# Side-chain substitutions in a minibinder against A7TQS6

The target was the protein with UniProt accession A7TQS6, or possibly one domain of it: MNEDGSVCNKILIAFQDNDQIANLKESVLGEVFRLDKANTNHDENIIKGLTWSTKYYEVRYDLYVDTFDDFEEWCKDLISSEYDDLREVLSGIIVIDSYTMEKDKIDQNKLLGQLGSVLQDKFFVFMNTNKDISQDVIDELNDDNSMQLTSDSGNSVEIINYHNVSNLKLNQYNEKIGFERVREIIDTCEWSGGHRVQTVEAKADSTDVDLESVFNRLKEARLKYLEIEDEDEREQFALEISNEFAEFLQ

The starting binder was a 100-residue helical minibinder: MSTEELMEELQRLYEEAMSTDDPEKFRELLERMLELAQEAMEQVPEGLSEEERERYRRAMERLIKMIQRAIDAVDNGDLKRARRLLMWIEILMDLYHRLF

Folding the sequences together gives this model.
Amino acid sequence: MNEDGSVCNKILIAFQDNDQIANLKESVLGEVFRLDKANTNHDENIIKGLTWSTKYYEVRYDLYVDTFDDFEEWCKDLISSEYDDLREVLSGIIVIDSYTMEKDKIDQNKLLGQLGSVLQDKFFVFMNTNKDISQDVIDELNDDNSMQLTSDSGNSVEIINYHNVSNLKLNQYNEKIGFERVREIIDTCEWSGGHRVQTVEAKADSTDVDLESVFNRLKEARLKYLEIEDEDEREQFALEISNEFAEFLQ
Amino acid sequence: MSTEELMEELQRLYEEAMSTDDPEKFRELLERMLELAQEAMEQVPEGLSEEERERYRRAMERLIKMIQRAIDAVDNGDLKRARRLLMWIEILMDLYHRLF
Repeated sequence: MNEDGSVCNKILIAFQDNDQIANLKESVLGEVFRLDKANTNHDENIIKGLTWSTKYYEVRYDLYVDTFDDFEEWCKDLISSEYDDLREVLSGIIVIDSYTMEKDKIDQNKLLGQLGSVLQDKFFVFMNTNKDISQDVIDELNDDNSMQLTSDSGNSVEIINYHNVSNLKLNQYNEKIGFERVREIIDTCEWSGGHRVQTVEAKADSTDVDLESVFNRLKEARLKYLEIEDEDEREQFALEISNEFAEFLQ
Repeated sequence: MSTEELMEELQRLYEEAMSTDDPEKFRELLERMLELAQEAMEQVPEGLSEEERERYRRAMERLIKMIQRAIDAVDNGDLKRARRLLMWIEILMDLYHRLF
């Protein structure tokens, strides 16, 4: 039995309530969180004691499945100062809703920016269900959002298409898209209380690794990789990072 | 009632509230949760530093306000929002139980 200081990681995932919500929940919870219909009551709003596992670590977390009718109302509630402690305890937030490109609907983008500005070091994903927005447009939106936050203390939203209309696995920058990108974001988020996965019986004497340091280094490496414009330098950087983490996890 | 017992009772009331479809019962359970949170604010745990006591009071004040907002949502007929706010309250109850 774990002590009272056991892992209290929490993820909030919120679905806009529409006639596709049951299908969206089944798909997203299954693909991102590996929640099997046979093993999980998808009607539950709180699923505690889940395990997030990667090649390098394992952590425990709780998943909070939320719904809303109106994104503006939901977002304004969550931004308000009385929920500072709620935002602080979350590892991150995923919103599933239709992204709009309409000029007269600027309020959605403003709210995404405002929420991002109060989510320091918490991942923030907007899973877009609007089929009319191409991956190239998503890539440009995410680039613009990232550039705007270089001088601010917040975190930018990452917009990820729910639908893979083009059946691509990577975007124009050779980055993962769709559900695999969401999982990659969660893989590298700031967790508390994780522990290193022992992958070989012969590693009995391995030193404990500070998982927060590893998570932060991975996040930093991703940001630096994206800043490198020269292809040869980018490839060399990726090799250096791979070697660094291989040494770190030995 | 100790702080630990108050928090355990809050969790039990939360579970009852989320399991009922009756708006009157739901509201009644929220009112009982509000009363317990107010009692918890008056029953500051022993062994806390001056800084921790102030954090505890602010945490209970926030919890009380959030429960009242959930009750207000019920009174406005917005049960979906009330249930959402109650789920957010559970996140904070779990956090505060670990801290105090």

In the starting model, binder helix 4 lay across target strands and helices, supported by helices 1 and 3. The target offered a hydrophobic surface, including I46, Y64, Y83, L86 and V89, bordered by many acidic residues and by lysines K10 and K48. All structures and outcomes here were computed; none was measured. Each trial modified the best design so far, called the parent.

## Trial 1: R55E and I91L

Binder R55, in helix 3, had no stable contact; I91, in helix 4, rested against target K10, Y64 and L86. The pair gave a loss in predicted affinity and was dropped. E55 formed a salt bridge with target K219, while L91 exchanged target K10 for V89. These contacts did not reveal which substitution was responsible.

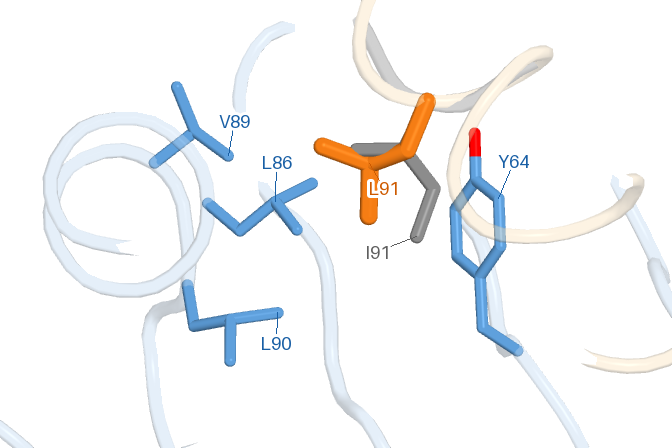
I91L near target Y64, L86, V89 and L90, with the old binder overlaid on the new pose (old side chain gray, new orange, target blue). The close-ups each come from a single predicted structure, whose polar contacts are dashed; the text follows the consensus of the predictions, so the two can differ.

## Trial 2: M66F

Binder M66, in helix 3, lay against target Y83. With phenylalanine there, modelled engagement was reduced, and the parent stayed. The ring reached target L86 as well, but binder Y14 lost target I46. The stiffer side chain may have shifted this parent's fit.

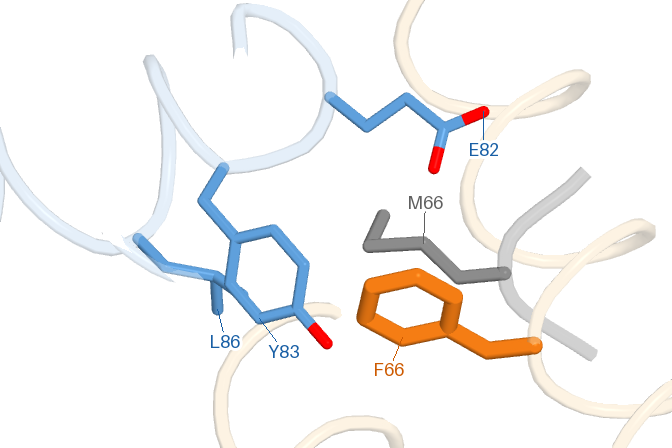
M66F beside target E82, Y83 and L86.

## Trial 3: K80H and R84H

In binder helix 4, K80 formed salt bridges with target D17 and D69; R84 bridged target E73 and D77 and leaned on D66 and W74. The two histidines amounted to a large downgrade in predicted binding and were discarded. Both made hydrogen bonds, but neither kept a salt bridge. Histidine is mostly uncharged at neutral pH, so it probably complemented this acidic patch poorly, although the two positions were not tested separately.

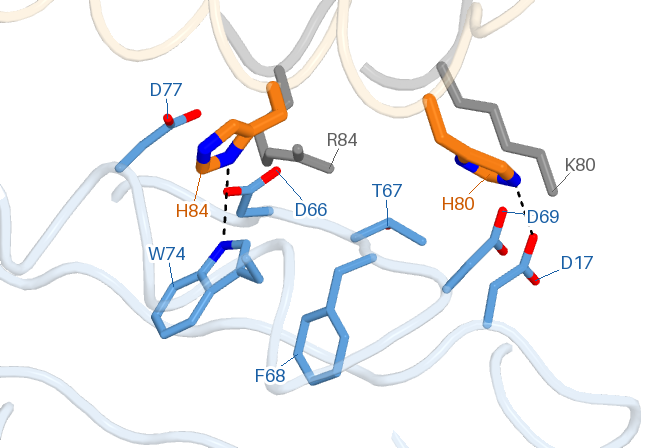
K80H and R84H among target D17, D66, T67, F68, D69, W74 and D77.

## Trial 4: G47T, M66F and I91L

Binder loop residue G47 had no lasting contact, M66 touched target Y83, and I91 met target K10, Y64 and L86. The combination hardly moved predicted binding, so the parent remained. T47 stayed unengaged, F66 added target L86, and L91 added target V89 while keeping K10. The other substitutions apparently offset the cost of M66F, perhaps through the leucine's packing.

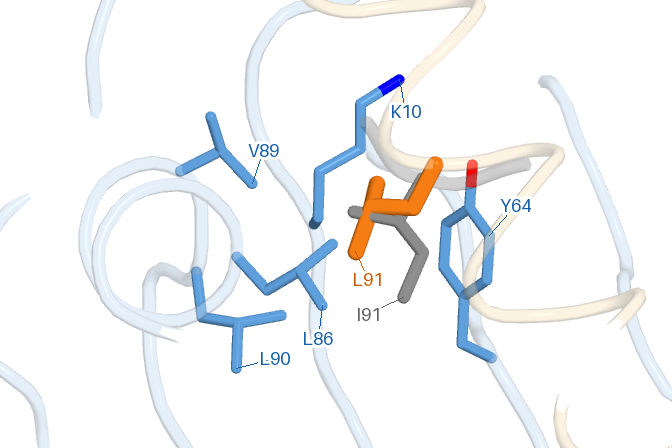
I91L with target K10, Y64, L86, V89 and L90.

## Trial 5: M18Y, M66F, D94E and L95I

Binder M18, in helix 1, grazed target N45, and M66 touched target Y83. In helix 4, D94 paired with target K10 and K48, and L95 met target V89. With all four substitutions, the binder was predicted to bind better and became the parent.

Y18 hydrogen-bonded to the target backbone at N45 and I46, and F66 again reached target L86. The longer E94 kept both salt bridges while adding target M1 and V7, and I95 added target V7 and D85. A better hold on the target's loop and N-terminus plausibly helped, but no single substitution could be credited.

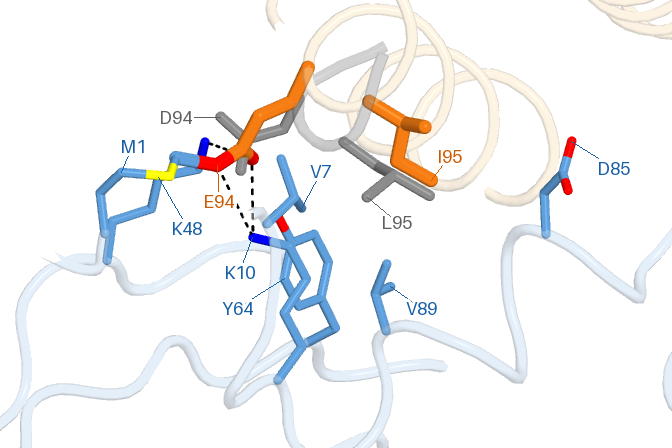
D94E and L95I facing target M1, V7, K10, K48, Y64, D85 and V89.

## Trial 6: Y96K and R98V

Near the end of binder helix 4, Y96 hydrogen-bonded to target D85, while R98 lay along target M1, G5 and V7 and bonded to the G5 backbone. Predicted affinity fell, and the variant was set aside. K96 found no steady partner, despite a charge complementary to target D85, and V98 kept packing but lost the hydrogen bond. Binder Y18 also released target N45 and I46. The lost hydrogen bonds offered a likely explanation.

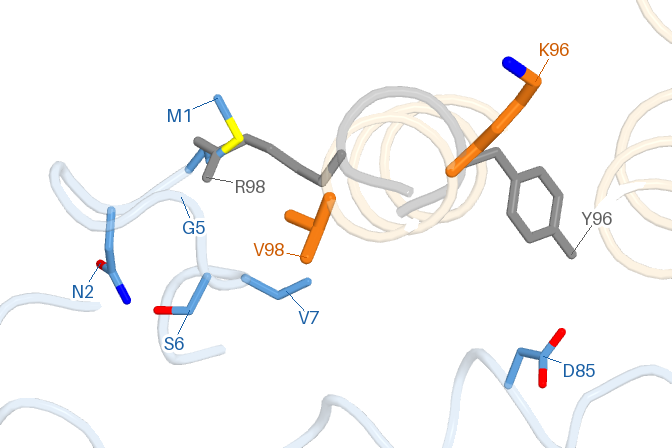
Y96K and R98V with target M1, N2, G5, S6, V7 and D85.

## Trial 7: S49D and K80R

Binder S49 sat in a loop without stable contacts, and K80 bridged target D17 and D69. Computed engagement was comparable to that of the parent, which was retained. D49 gained no contact. R80 kept both bridges and also lay against target D17 and T67, suggesting that charge mattered more here than extra packing.

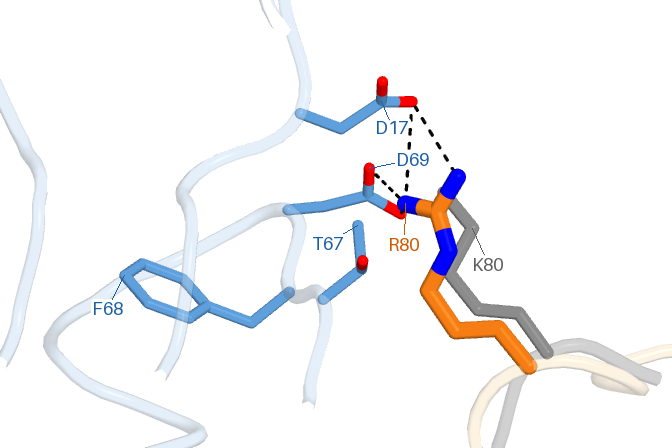
K80R beside target D17, T67, F68 and D69.

## Trial 8: S49D

Binder S49, off the interface, was next changed alone. The substitution was neutral for predicted binding and was not kept. D49 again found no target partner. Taken with trial 7, this implied that K80R was also roughly neutral.

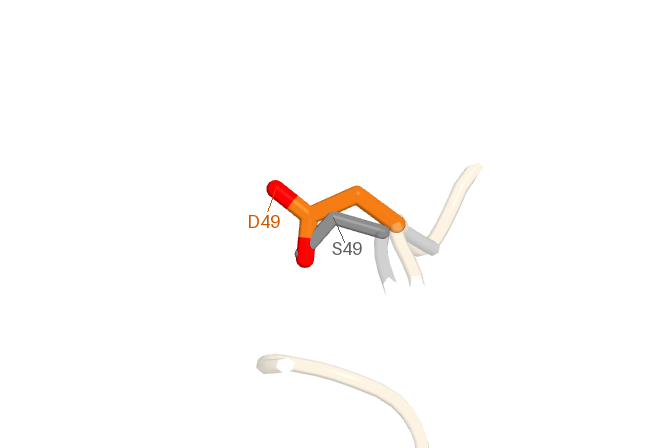
S49D, with no target residue near enough to draw.

## Trial 9: Y14W, E15R and K80R

In binder helix 1, Y14 only brushed target I46 and E15 had no stable contact; K80 still paired with target D17 and D69. This set improved predicted binding and became the parent. W14 settled against target I46, R15 remained unengaged, and R80 repeated its trial 7 contacts. The larger ring covering a hydrophobic side chain seemed the likeliest cause, though Y14W was never isolated.

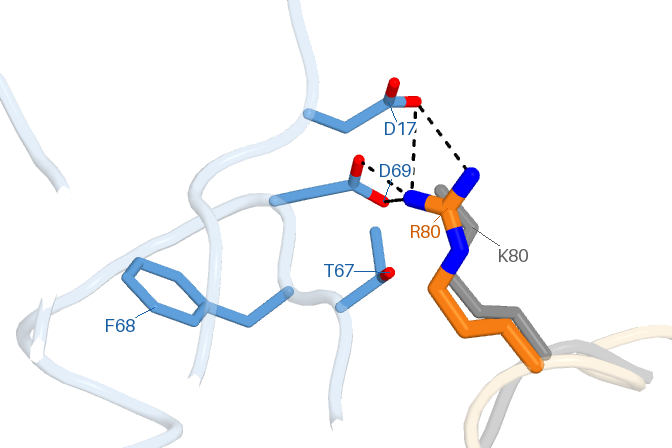
K80R with target D17, T67, F68 and D69.

## Trial 10: E52L

Binder E52, in helix 3, made no persistent target contact. With leucine there, the binder was expected to bind about equally well, and the parent stood. L52 made none either, probably lying too far from the site to matter.

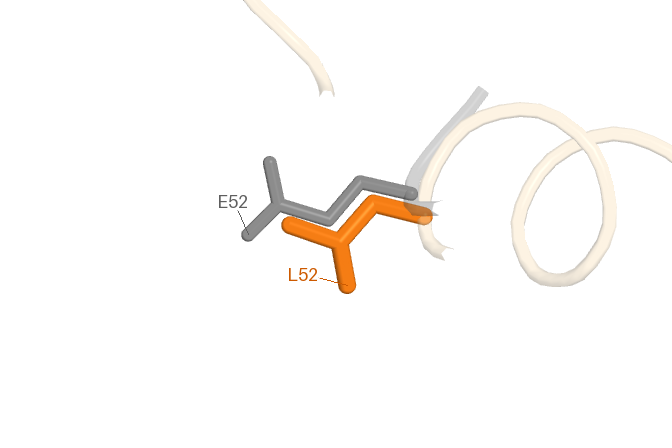
E52L, with no target residue close enough to show.

## Trial 11: L85Y and H97E

In binder helix 4, L85 skimmed target Y83, and H97 had no steady partner. The result was parity in predicted affinity, leaving the parent unchanged. Y85 only grazed target D77 and Y83, and E97 stayed free, so both positions appeared peripheral.

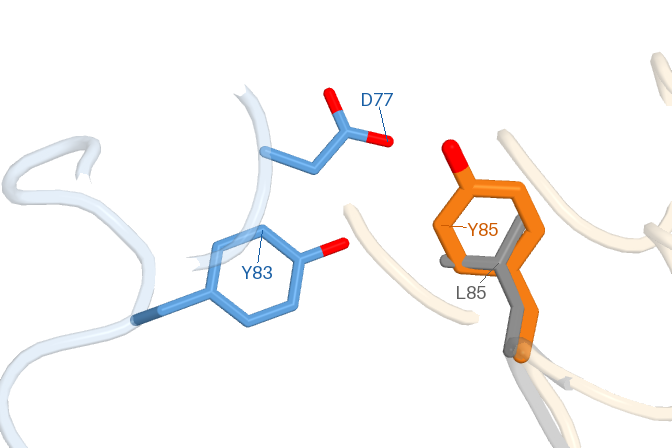
L85Y near target D77 and Y83.

## Trial 12: L85Y, I91L and R98G

Binder L85 skimmed target Y83, I91 met target K10, Y64 and L86, and R98 lay along target G5 to V7, bonding to the G5 backbone. The three substitutions were a slight upgrade in predicted binding and were carried forward. Y85 remained marginal, L91 added target V89, and G98 gave up the arginine's contacts. Elsewhere, binder Y18 gained a hydrogen bond to target E44. The leucine may have helped, but its mixed showing in trials 1 and 4 left the cause uncertain.

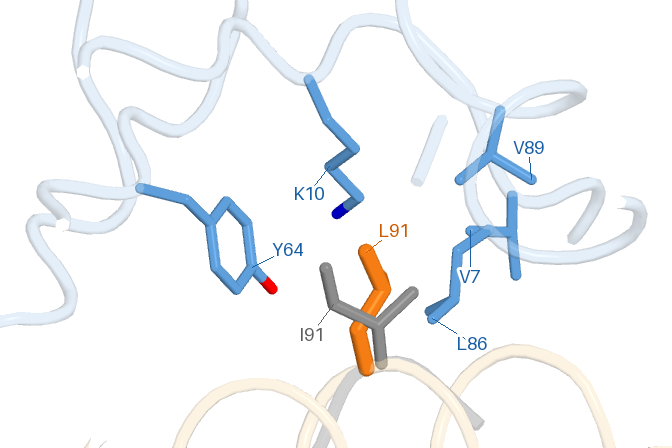
I91L among target V7, K10, Y64, L86 and V89.

## Trial 13: R62N and W88F

Binder R62, in helix 3, touched target E82 and bridged D85; W88, in helix 4, sat against target L12, Y83 and L86. Modelled engagement was comparable, so the parent stayed. N62 replaced the salt bridge with a hydrogen bond to the target E82 backbone, and F88 kept the tryptophan's partners. A smaller aromatic ring apparently sufficed.

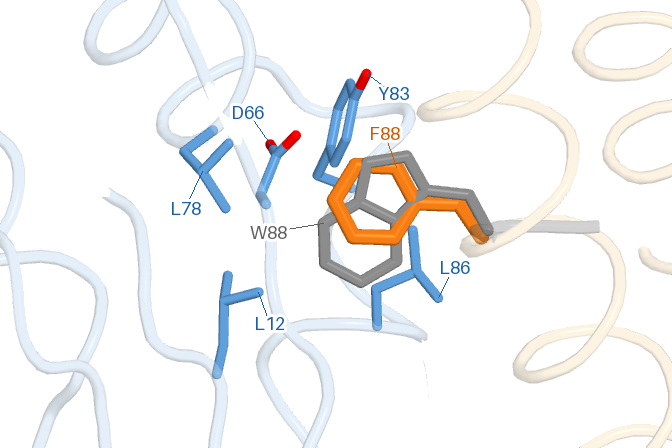
W88F with target L12, D66, L78, Y83 and L86.

## Trial 14: F66W, R81K and E90I

Binder F66 covered target Y83 and L86. In helix 4, R81 bridged target E73, while E90 bridged target K48, hydrogen-bonded to Y64 and touched I46. Together the substitutions were neutral for predicted binding and were not adopted. W66 added target E82 and K81 kept its bridge, but I90 merely brushed target I46. Gains and losses may have cancelled.

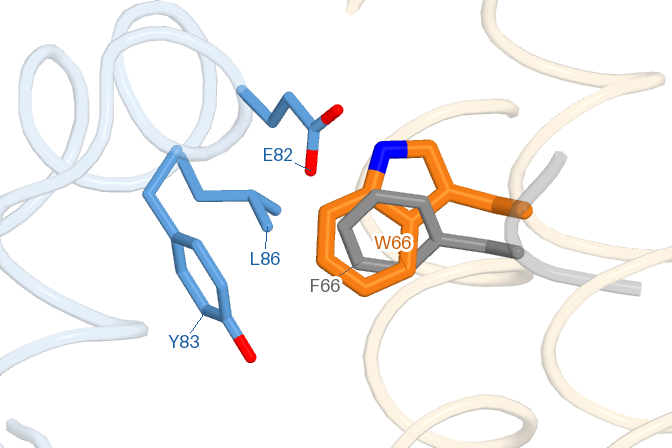
F66W beside target E82, Y83 and L86.

## The final design and what the target wants

The best design came from trial 12 and was predicted to bind far better than the start. It carried M18Y, M66F, D94E and L95I from trial 5; Y14W, E15R and K80R from trial 9; and L85Y, I91L and R98G from trial 12.

Its sequence was: MSTEELMEELQRLWREAYSTDDPEKFRELLERMLELAQEAMEQVPEGLSEEERERYRRAMERLIKFIQRAIDAVDNGDLRRARRYLMWIELLMEIYHGLF

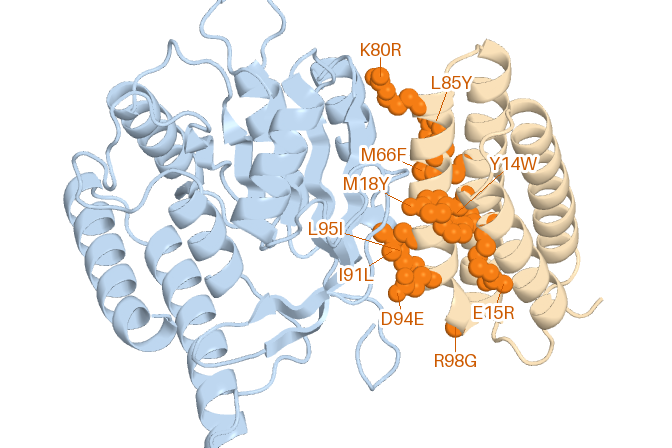
The final complex, with the target pale blue, the binder pale orange and the substituted side chains as orange spheres.

The predictions favored a hydrophobic face on binder helix 4: methionine at 87, an aromatic at 88 and aliphatic residues at 91, 92 and 95, together covering target Y64, Y83, L86 and V89. Complementary charges flanked it. Basic residues at binder 80, 81 and 84 faced the acidic patch, and glutamate at 94 faced target K10 and K48.

The favored designs also placed tryptophan at binder 14 and a hydrogen-bonding tyrosine at 18 against the target's E44 to I46 loop, although both arrived with other substitutions. An aromatic at binder 66 depended on context, and substitutions at 49 and 52 made little difference. Above all, the predictions argued against removing the positive charges at binder 80 and 84 together, and less strongly against pairing Y96K with R98V or R55E with I91L.